The target was a Tesmin/TSO1-like CXC domain-containing protein from Bilateria.

Target sequence: MREVDKSGCLALVVCSALPGLHAWSGCDTVSALASQGKIKALKLVQANDLYLQAFTDLGSSWNVPTDVFNSIQAFTCQLYARNTKIVGANSLRYHMFCAKKGQIESGQLPPCEDSLMQHTLRANYQAAIWRRSLENLPDVPAPSAGHGWELDDGGSLKIRWMAGLPAPDVVLNLISCTCRRTCRPSDCSCILNGLKCTVVCKLQGCSNMVQDDAIVAQDANDSDGDSDD

Starting minibinder sequence: GFSKEELKEFKKFMKELEKSGFDKKTLEKLSKEILKEFPSETIKQIFKAIKIIFKYSKNYKEFKFLVKGYLVKDGLDELFDVLN

Here is the predicted structure of the unmutated complex.
Amino acid sequence: MREVDKSGCLALVVCSALPGLHAWSGCDTVSALASQGKIKALKLVQANDLYLQAFTDLGSSWNVPTDVFNSIQAFTCQLYARNTKIVGANSLRYHMFCAKKGQIESGQLPPCEDSLMQHTLRANYQAAIWRRSLENLPDVPAPSAGHGWELDDGGSLKIRWMAGLPAPDVVLNLISCTCRRTCRPSDCSCILNGLKCTVVCKLQGCSNMVQDDAIVAQDANDSDGDSDD
Amino acid sequence: GFSKEELKEFKKFMKELEKSGFDKKTLEKLSKEILKEFPSETIKQIFKAIKIIFKYSKNYKEFKFLVKGYLVKDGLDELFDVLN
Repeated sequence: MREVDKSGCLALVVCSALPGLHAWSGCDTVSALASQGKIKALKLVQANDLYLQAFTDLGSSWNVPTDVFNSIQAFTCQLYARNTKIVGANSLRYHMFCAKKGQIESGQLPPCEDSLMQHTLRANYQAAIWRRSLENLPDVPAPSAGHGWELDDGGSLKIRWMAGLPAPDVVLNLISCTCRRTCRPSDCSCILNGLKCTVVCKLQGCSNMVQDDAIVAQDANDSDGDSDD
Repeated sequence: GFSKEELKEFKKFMKELEKSGFDKKTLEKLSKEILKEFPSETIKQIFKAIKIIFKYSKNYKEFKFLVKGYLVKDGLDELFDVLN
């Protein structure tokens, strides 16, 4: 429920998101995020209520709820690929790698989901401290208690970059196909595994290839329905 | 840590990759970065992933592309940069 006119209400809502957004963008352990520009990030937050709410919620508690992280992951994807429909950082990383046919530098890619989660936990911790700046003797948890830092062997605090293990079974989703004339959903190993065809697939230029964002893939070569079983 | 047996299997696998035509200098850099930068459980998962990719690859070009794609997807940027 709004207490002010629309112009005052909008300014108040944006201000409530600024501590979270500042912690996110100013905690620069991920240089790729820093290279995207704070103005671009602010414009995205102002344009989408889900992102605005996510940064408003960042720092509201010492934990990061799943829905807040999912919105921040989607926001990060928009920073790196305008108008993308991909909302997962790892999927976007692979998509961009394939769209450039493997010719991409790691610095051009968004952080992976695990690294992004650790970054978000640190930003949430910092924002939670800032949002409680007027409290007398706030109960601040240890940063190494799941807030994006860990203790080294000597008991010193260090940044936790990733928490999980690589998932080797996911490589089965990178399988190339041997289709000859067309990639059909019933036959193409790439499609059956939920993957786009790549430069290592036999059929180049098929309807399942990764395309640049400016080019819409079309099945212009309607294929000749050969016996590809 | 990484056990003596696991290290032996890792080195054996790297020799198989060299026999398959992979550049020895690149393999030495990759091996050094894997053993240096990661705990043993992470190394085991990377090793398993590379073995799977090797099984399905037809040649070095496909293998290198798929390994780079895996490293990108899982966020293993230090290893990706070695292969880049």

All structures and effects described here were computed, and none rests on a binding measurement.

## Mutant 1

The edits E41R and F65M sharply reduced predicted binding. In the starting design, binder Glu41 in helix 3 lay against target Leu165, while binder Phe65 in helix 4 covered target Phe97, Lys101 and the Thr198–Val200 stretch. The mutant could not be placed reliably on the target. Exchanging a rigid ring for flexible methionine may have loosened that patch, although the charge reversal could also have contributed.

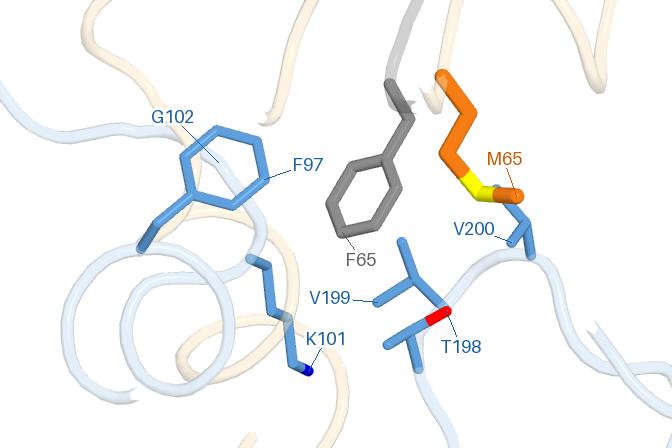
F65M is overlaid on the earlier pose near target Phe97, Lys101 and Val200, with the old side chain gray, the new one orange and target residues blue. Each close-up shows one of several predicted models, with close polar atoms joined by dashes; only those that persist from model to model count as bonds in the text.

## Mutant 2

E41K, Y70F and K73Y together were strongly disfavored by the calculation. In helix 4 of the starting binder, Tyr70 touched target Val171, and Lys73 reached target Asn90, Tyr94 and Val170. The edits removed a hydroxyl at position 70, replaced a charged chain with a ring at 73 and reversed the charge at 41. No dependable complex emerged, so the loss could not be traced to any one of them.

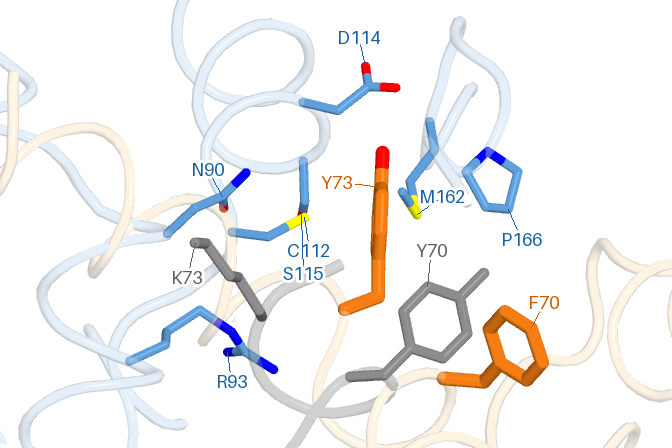
K73Y and Y70F are overlaid on the earlier pose near target Asn90, Arg93 and Pro166.

## Mutant 3

With K68P and N84S, the modelled interface deteriorated severely. Binder Lys68 had rested on target Phe97, and the binder's terminal Asn84 had hydrogen-bonded to target Glu105 and the backbone of Ile104. The mutant's placement was uncertain. Proline lacks a backbone amide hydrogen and may have distorted helix 4, while serine may have been too short to reach the partners of Asn84.

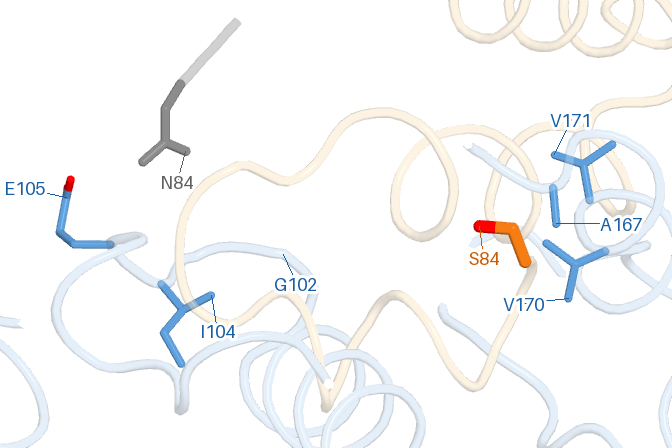
N84S is overlaid on the earlier pose beside target Ile104 and Glu105.

## Mutant 4

The combination of A49E, D77N and N84W was predicted to impair binding greatly. Binder Ala49 had sat against target Pro168, and Asp77 in binder helix 5 had formed a salt bridge with target Arg93. No trustworthy pose was found. Each edit carried a plausible cost: a larger, charged group against a proline ring, a neutral amide unable to form the salt bridge, and a bulky indole replacing the hydrogen-bonding Asn84.

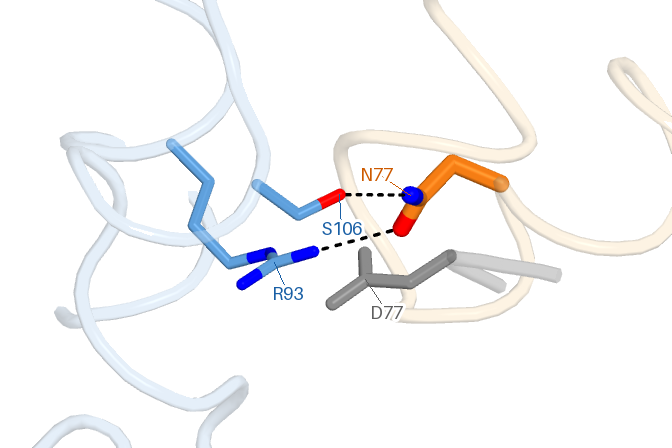
D77N is shown with target Arg93 and Ser106.

## Mutant 5

Predicted binding fell steeply with Q45E and I53T. Both positions lay in binder helix 3, where Gln45 had contacted target Pro166 and Pro168, and Ile53 had met target Val171. The calculation gave no reliable arrangement for the mutant. Both edits made residues facing a nonpolar surface more polar, which may have raised the cost of burying them.

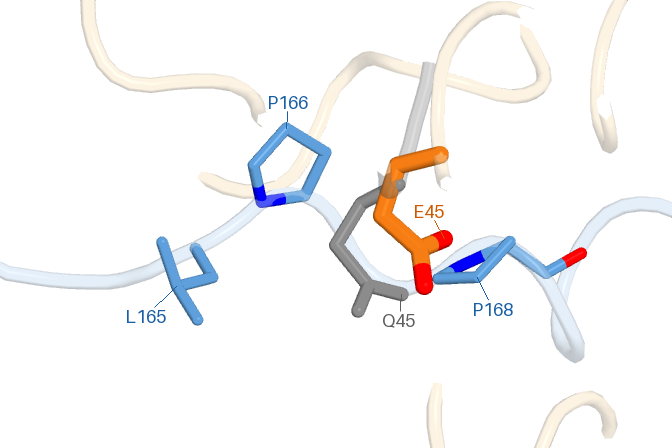
Q45E is overlaid on the earlier pose near target Leu165, Pro166 and Pro168.

## Mutant 6

E41L, K48R and F65Y were expected to hurt binding considerably. Binder Lys48 had touched target Pro168 and paired with Asp169. Arginine retained its charge, leucine seemed compatible with target Leu165, and tyrosine added only a hydroxyl to the ring at binder position 65. The complex nevertheless could not be modelled with confidence, and the original contacts offered no clear explanation. The starting design remained the current lead.

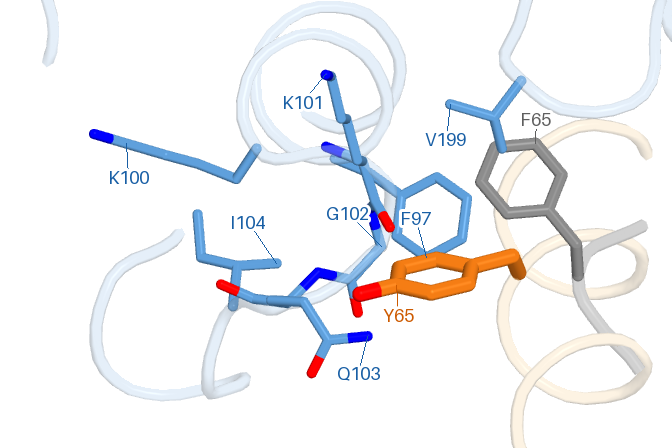
F65Y is overlaid on the earlier pose among target Phe97, Lys101, Ile104 and Val199.

## Mutant 7

Y56N and K73Y improved predicted binding, and this mutant became the current lead. Binder Tyr73 kept the lysine's contacts with target Asn90, Tyr94 and Val170, added Ser91 and Leu174, and made a backbone hydrogen bond to Asn90. A broad ring probably filled this partly nonpolar site better. At binder position 56 in helix 3, tyrosine had only grazed target Leu172, and asparagine grazed Leu172 and Ile175.

Elsewhere, binder Leu76 lost target Pro166, and binder Phe80 lost target Ile104. Neither edit was tested alone, and K73Y had also been in mutant 2, so its value may have depended on the accompanying edits.

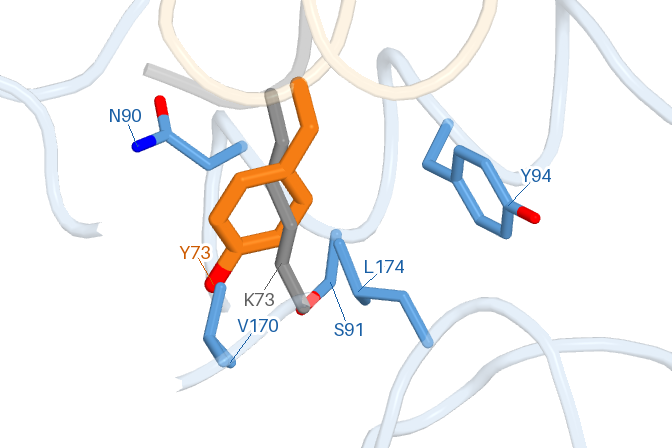
K73Y is shown with target Asn90, Ser91, Tyr94, Val170 and Leu174.

## Mutant 8

After K68M and Y70F, predicted binding was essentially unchanged, and neither edit was adopted at this step. Binder Met68 leaned on target Phe97 as lysine had, suggesting that the aliphatic chain mattered more there than the charge. Binder Phe70 retained target Val171 and also reached Pro166, without an evident net benefit.

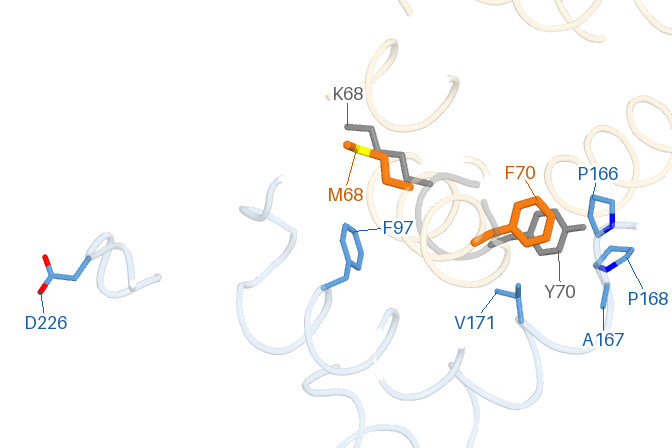
Y70F and K68M are shown with target Phe97, Pro166 and Val171.

## Mutant 9

The modelled interface improved with Y70F and D74S, and both edits passed into the current lead. Binder Phe70 now contacted target Pro166 and Val170 as well as Val171. Binder Asp74, one helical turn away, had lain against Pro166 and hydrogen-bonded to the backbone of target Ala167, whereas serine only brushed target Cys112, Met162 and Pro166.

Since Y70F had brought no gain in mutant 8, D74S or the pairing probably mattered, perhaps by removing a carboxylate from nonpolar surroundings. Target Leu165 exchanged binder Glu41 for Gln45 as a partner, and the salt bridge from binder Lys48 to target Asp169 disappeared.

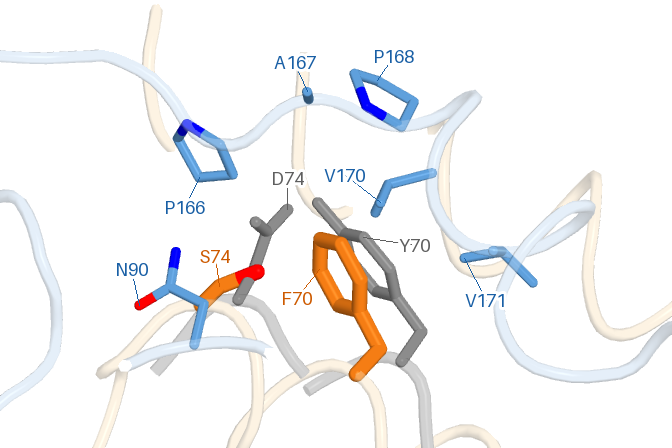
Y70F and D74S are shown with target Pro166, Ala167, Val170 and Val171.

## Mutant 10

The calculation heavily disfavored Q45E, I52Y and D77E. Binder Glu45 kept target Pro166 but lost Leu165 and Pro168. In helix 3, binder Ile52 had fitted against target Pro168, Val171 and Leu172, of which the bulkier tyrosine retained only Leu172. Binder Glu77 preserved the salt bridge to target Arg93, but nearby contacts lapsed, including binder Phe80 with target Phe97 and binder Asp81 with target Ser106. Poorer fit in both regions may have contributed.

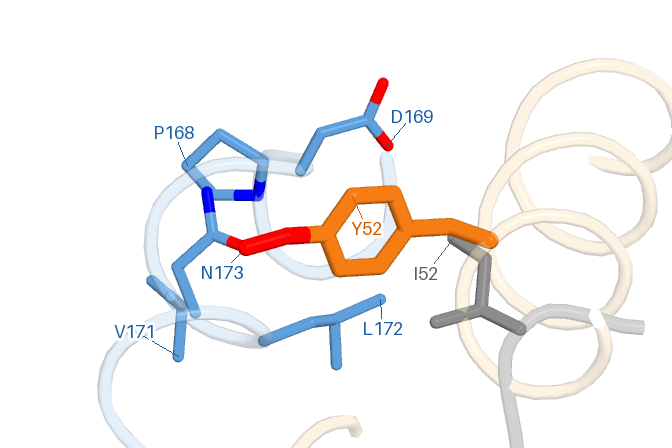
I52Y is shown with target Pro168, Val171 and Leu172.

## Mutant 11

E41K and I52L reduced predicted binding. Binder Lys41 met target Leu165 more fully than glutamate had, and binder Gln45 gained a hydrogen bond to the backbone of target Pro166. Binder Leu52, however, gave up target Val171 and Leu172 and only skimmed Pro168 and Asp169, suggesting that side-chain branching mattered here. Binder Val72 also lost target Leu109, and the hydrogen bond to target Ser106 passed from binder Asp81 to Asp77.

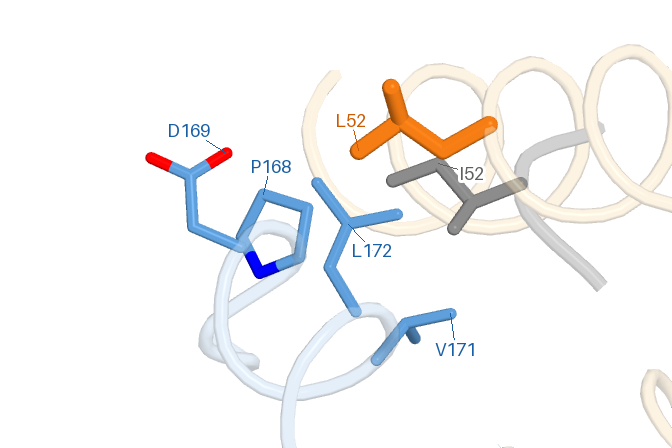
I52L is shown with target Pro168, Asp169, Val171 and Leu172.

## Mutant 12

Q45N combined with I52L was predicted to impair binding. The shorter binder Asn45 hydrogen-bonded to the backbone of target Pro166 and stayed against Pro166 and Pro168, leaving target Leu165 to binder Glu41. Binder Leu52 held Pro168 but again lost target Val171 and Leu172. That repeated loss made I52L the likelier liability.

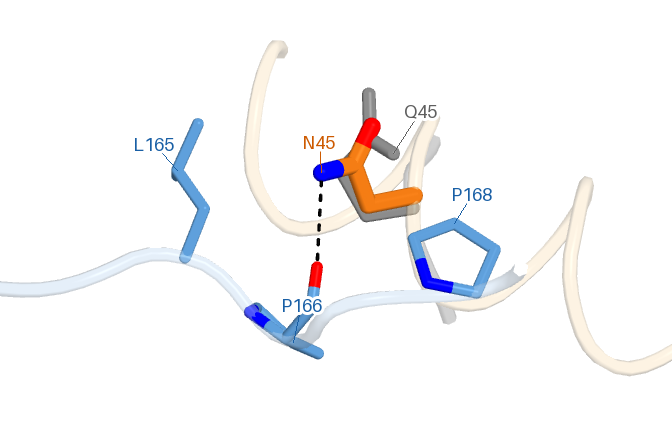
Q45N is shown with target Leu165, Pro166 and Pro168.

## Mutant 13

A large drop in predicted binding followed T42L, I53V and G69S. In binder helix 3, Leu42 touched target Leu165 where threonine had touched Pro166, and the shorter Val53 no longer held target Val171. In binder helix 4, Gly69 had lain just within reach of target Tyr94 and Phe97. Serine made firmer contact with Tyr94, but binder Phe65 lost target Lys101, possibly because the added side chain hindered close approach of the helix.

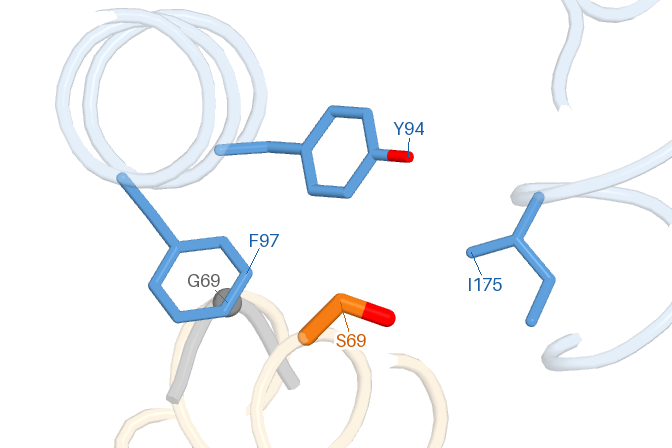
G69S is shown with target Tyr94, Phe97 and Ile175.

## Mutant 14

With K48E and D77L, the modelled interface deteriorated. Binder Glu48 still touched target Pro168, although its charge now matched that of the adjacent Asp169. Binder Leu77 lost the salt bridge to target Arg93 and the contact with Ser106, remaining only loosely near Arg93 and Leu109. The binder shifted, with its Thr42 and Phe70 leaving target Pro166 and its Lys68 hydrogen-bonding to the backbone of target Gly102. The ion pair may have helped to fix its position.

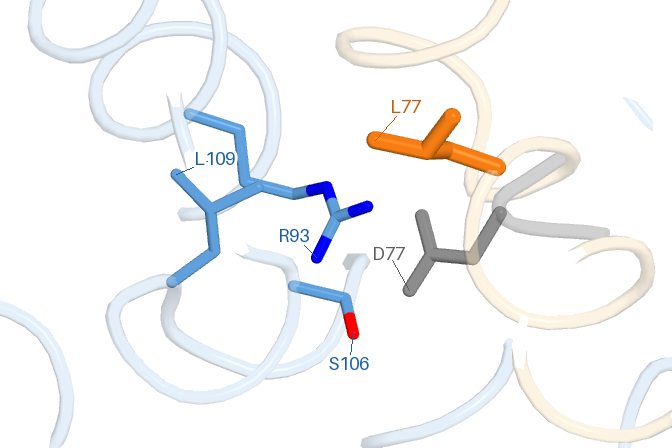
D77L is shown with target Arg93, Ser106 and Leu109.

## Mutant 15

F65P and F80L were expected to hurt binding severely. In the current lead, binder Phe65 contacted target Phe97, Cys98 and Lys101, and Phe80 in binder helix 5 also met Phe97. Pro65 scarcely reached Phe97, and Leu80 had no persistent partner. The binder moved and lost its hydrogen bonds to target Ser106 and Ile104. Removing both rings probably undermined the aromatic cluster, and proline may also have strained helix 4.

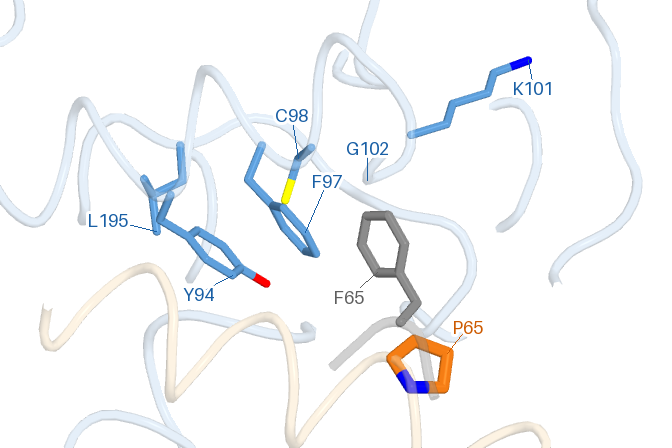
F65P is shown with target Tyr94, Phe97, Cys98 and Lys101.

## Mutant 16

E41K, Q45N and I52L were jointly disfavored by the calculation. Binder Lys41 lay against target Leu165, and binder Asn45 again hydrogen-bonded to the backbone of target Pro166. Binder Leu76 regained Pro166, while binder Asn84 lost its bond to target Ile104. Binder Leu52 made only marginal contact with target Pro168 and Val171, so I52L had accompanied thinner packing and weaker predicted binding every time it appeared.

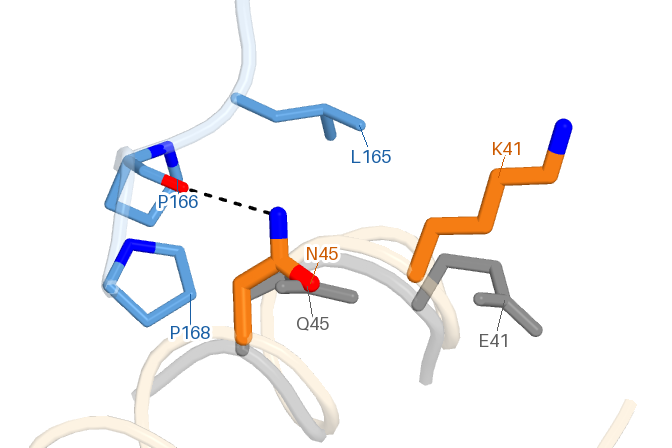
Q45N and E41K are shown with target Leu165, Pro166 and Pro168.

## Mutant 17

L17I, P39K and Q45N were predicted to improve binding, and the mutant became the current lead. Binder Asn45 formed the backbone hydrogen bond to target Pro166 while touching Pro166 and Pro168, this time with binder Ile52 intact. Binder Glu41 and Leu76 regained target Leu165 and Pro166, respectively, though binder Asn84 lost its bond to target Ile104.

Binder positions 17 in helix 1 and 39 in a loop had no lasting target contact before or after. The new hydrogen bond was a plausible source of the gain, but indirect effects of those edits could not be excluded.

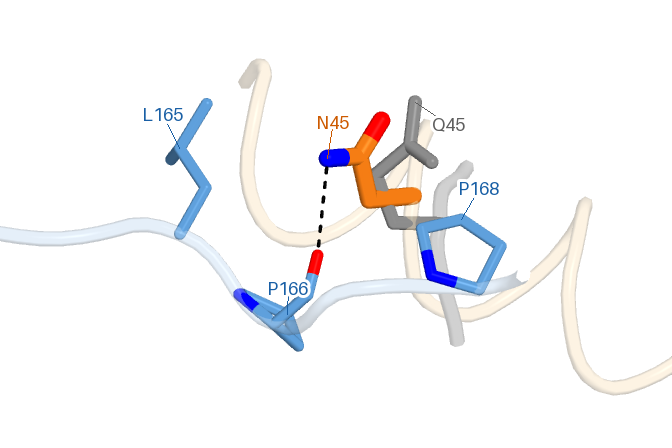
Q45N is shown beside target Leu165, Pro166 and Pro168.

## Mutant 18

N45M and G69I greatly reduced predicted binding, and the current lead was retained. Binder Met45 spanned target Leu165, Pro166 and Pro168 but lost the backbone hydrogen bond. Binder Ile69 pressed against target Tyr94, Phe97 and Leu174. Binder Phe65 traded target Cys98 and Lys101 for Val199, binder Leu66 lost target Ile175, and binder Glu62 gained target Val200. As with serine, a side chain at position 69 may have displaced helix 4, although neither edit was isolated.

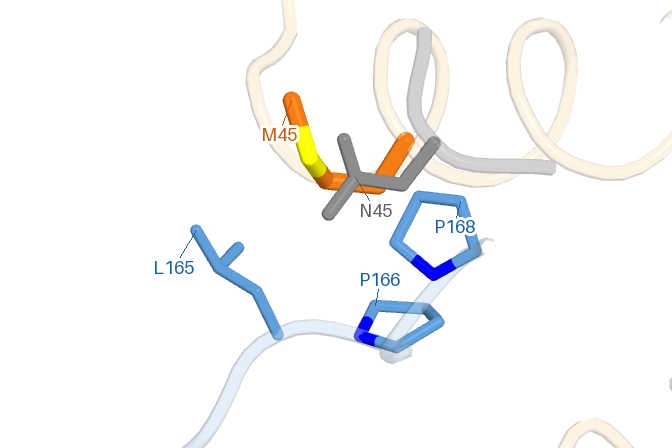
N45M is shown with target Leu165, Pro166 and Pro168.

## Final design

Mutant 17 was the best design overall, carrying L17I, P39K, Q45N, Y56N, Y70F, K73Y and D74S. Its predicted binding was far better than that of the starting design, and its interface was modelled with confidence.

Final sequence: GFSKEELKEFKKFMKEIEKSGFDKKTLEKLSKEILKEFKSETIKNIFKAIKIIFKNSKNYKEFKFLVKGFLVYSGLDELFDVLN

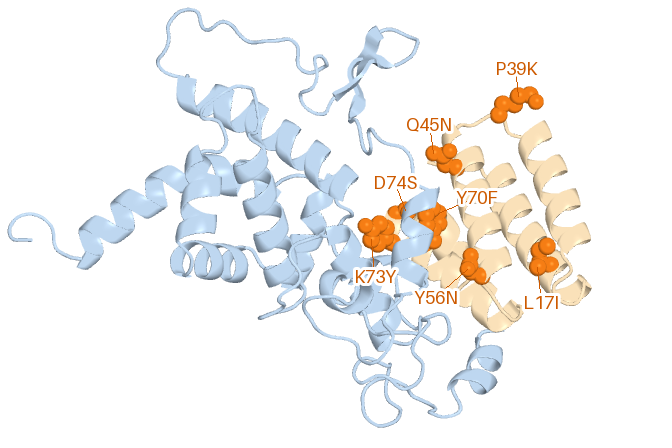
The final complex is shown with the target pale blue, the binder pale orange and side chains that differ from the start as orange spheres.

## What the predictions favored

Against the target's largely nonpolar Leu165–Ile175 stretch, the predictions favored closely fitting binder side chains: small Ala49, branched Ile52 and Ile53, and aromatic Phe70. They also favored a short amide at position 45, able to bond to the backbone of target Pro166, and a small neutral residue at 74 alongside Phe70.

Around target Phe97, the preferred binder kept aromatic rings at 65 and 80, valine at 72 and glycine at 69. Its Tyr73 bridged the two target regions, from Asn90 and Tyr94 to Val170 and Leu174. Binder Asp77 supplied the salt bridge to target Arg93, and binder Asp81 the hydrogen bond to target Ser106.

The predictions argued against proline in helix 4, glutamate or methionine at 45, leucine or tyrosine at 52, smaller residues at 53, a side chain at 69, and replacement of Phe65 or Asp77. Because every mutant combined edits, these preferences remained inferences, with the repeated results for I52L giving the most consistent warning.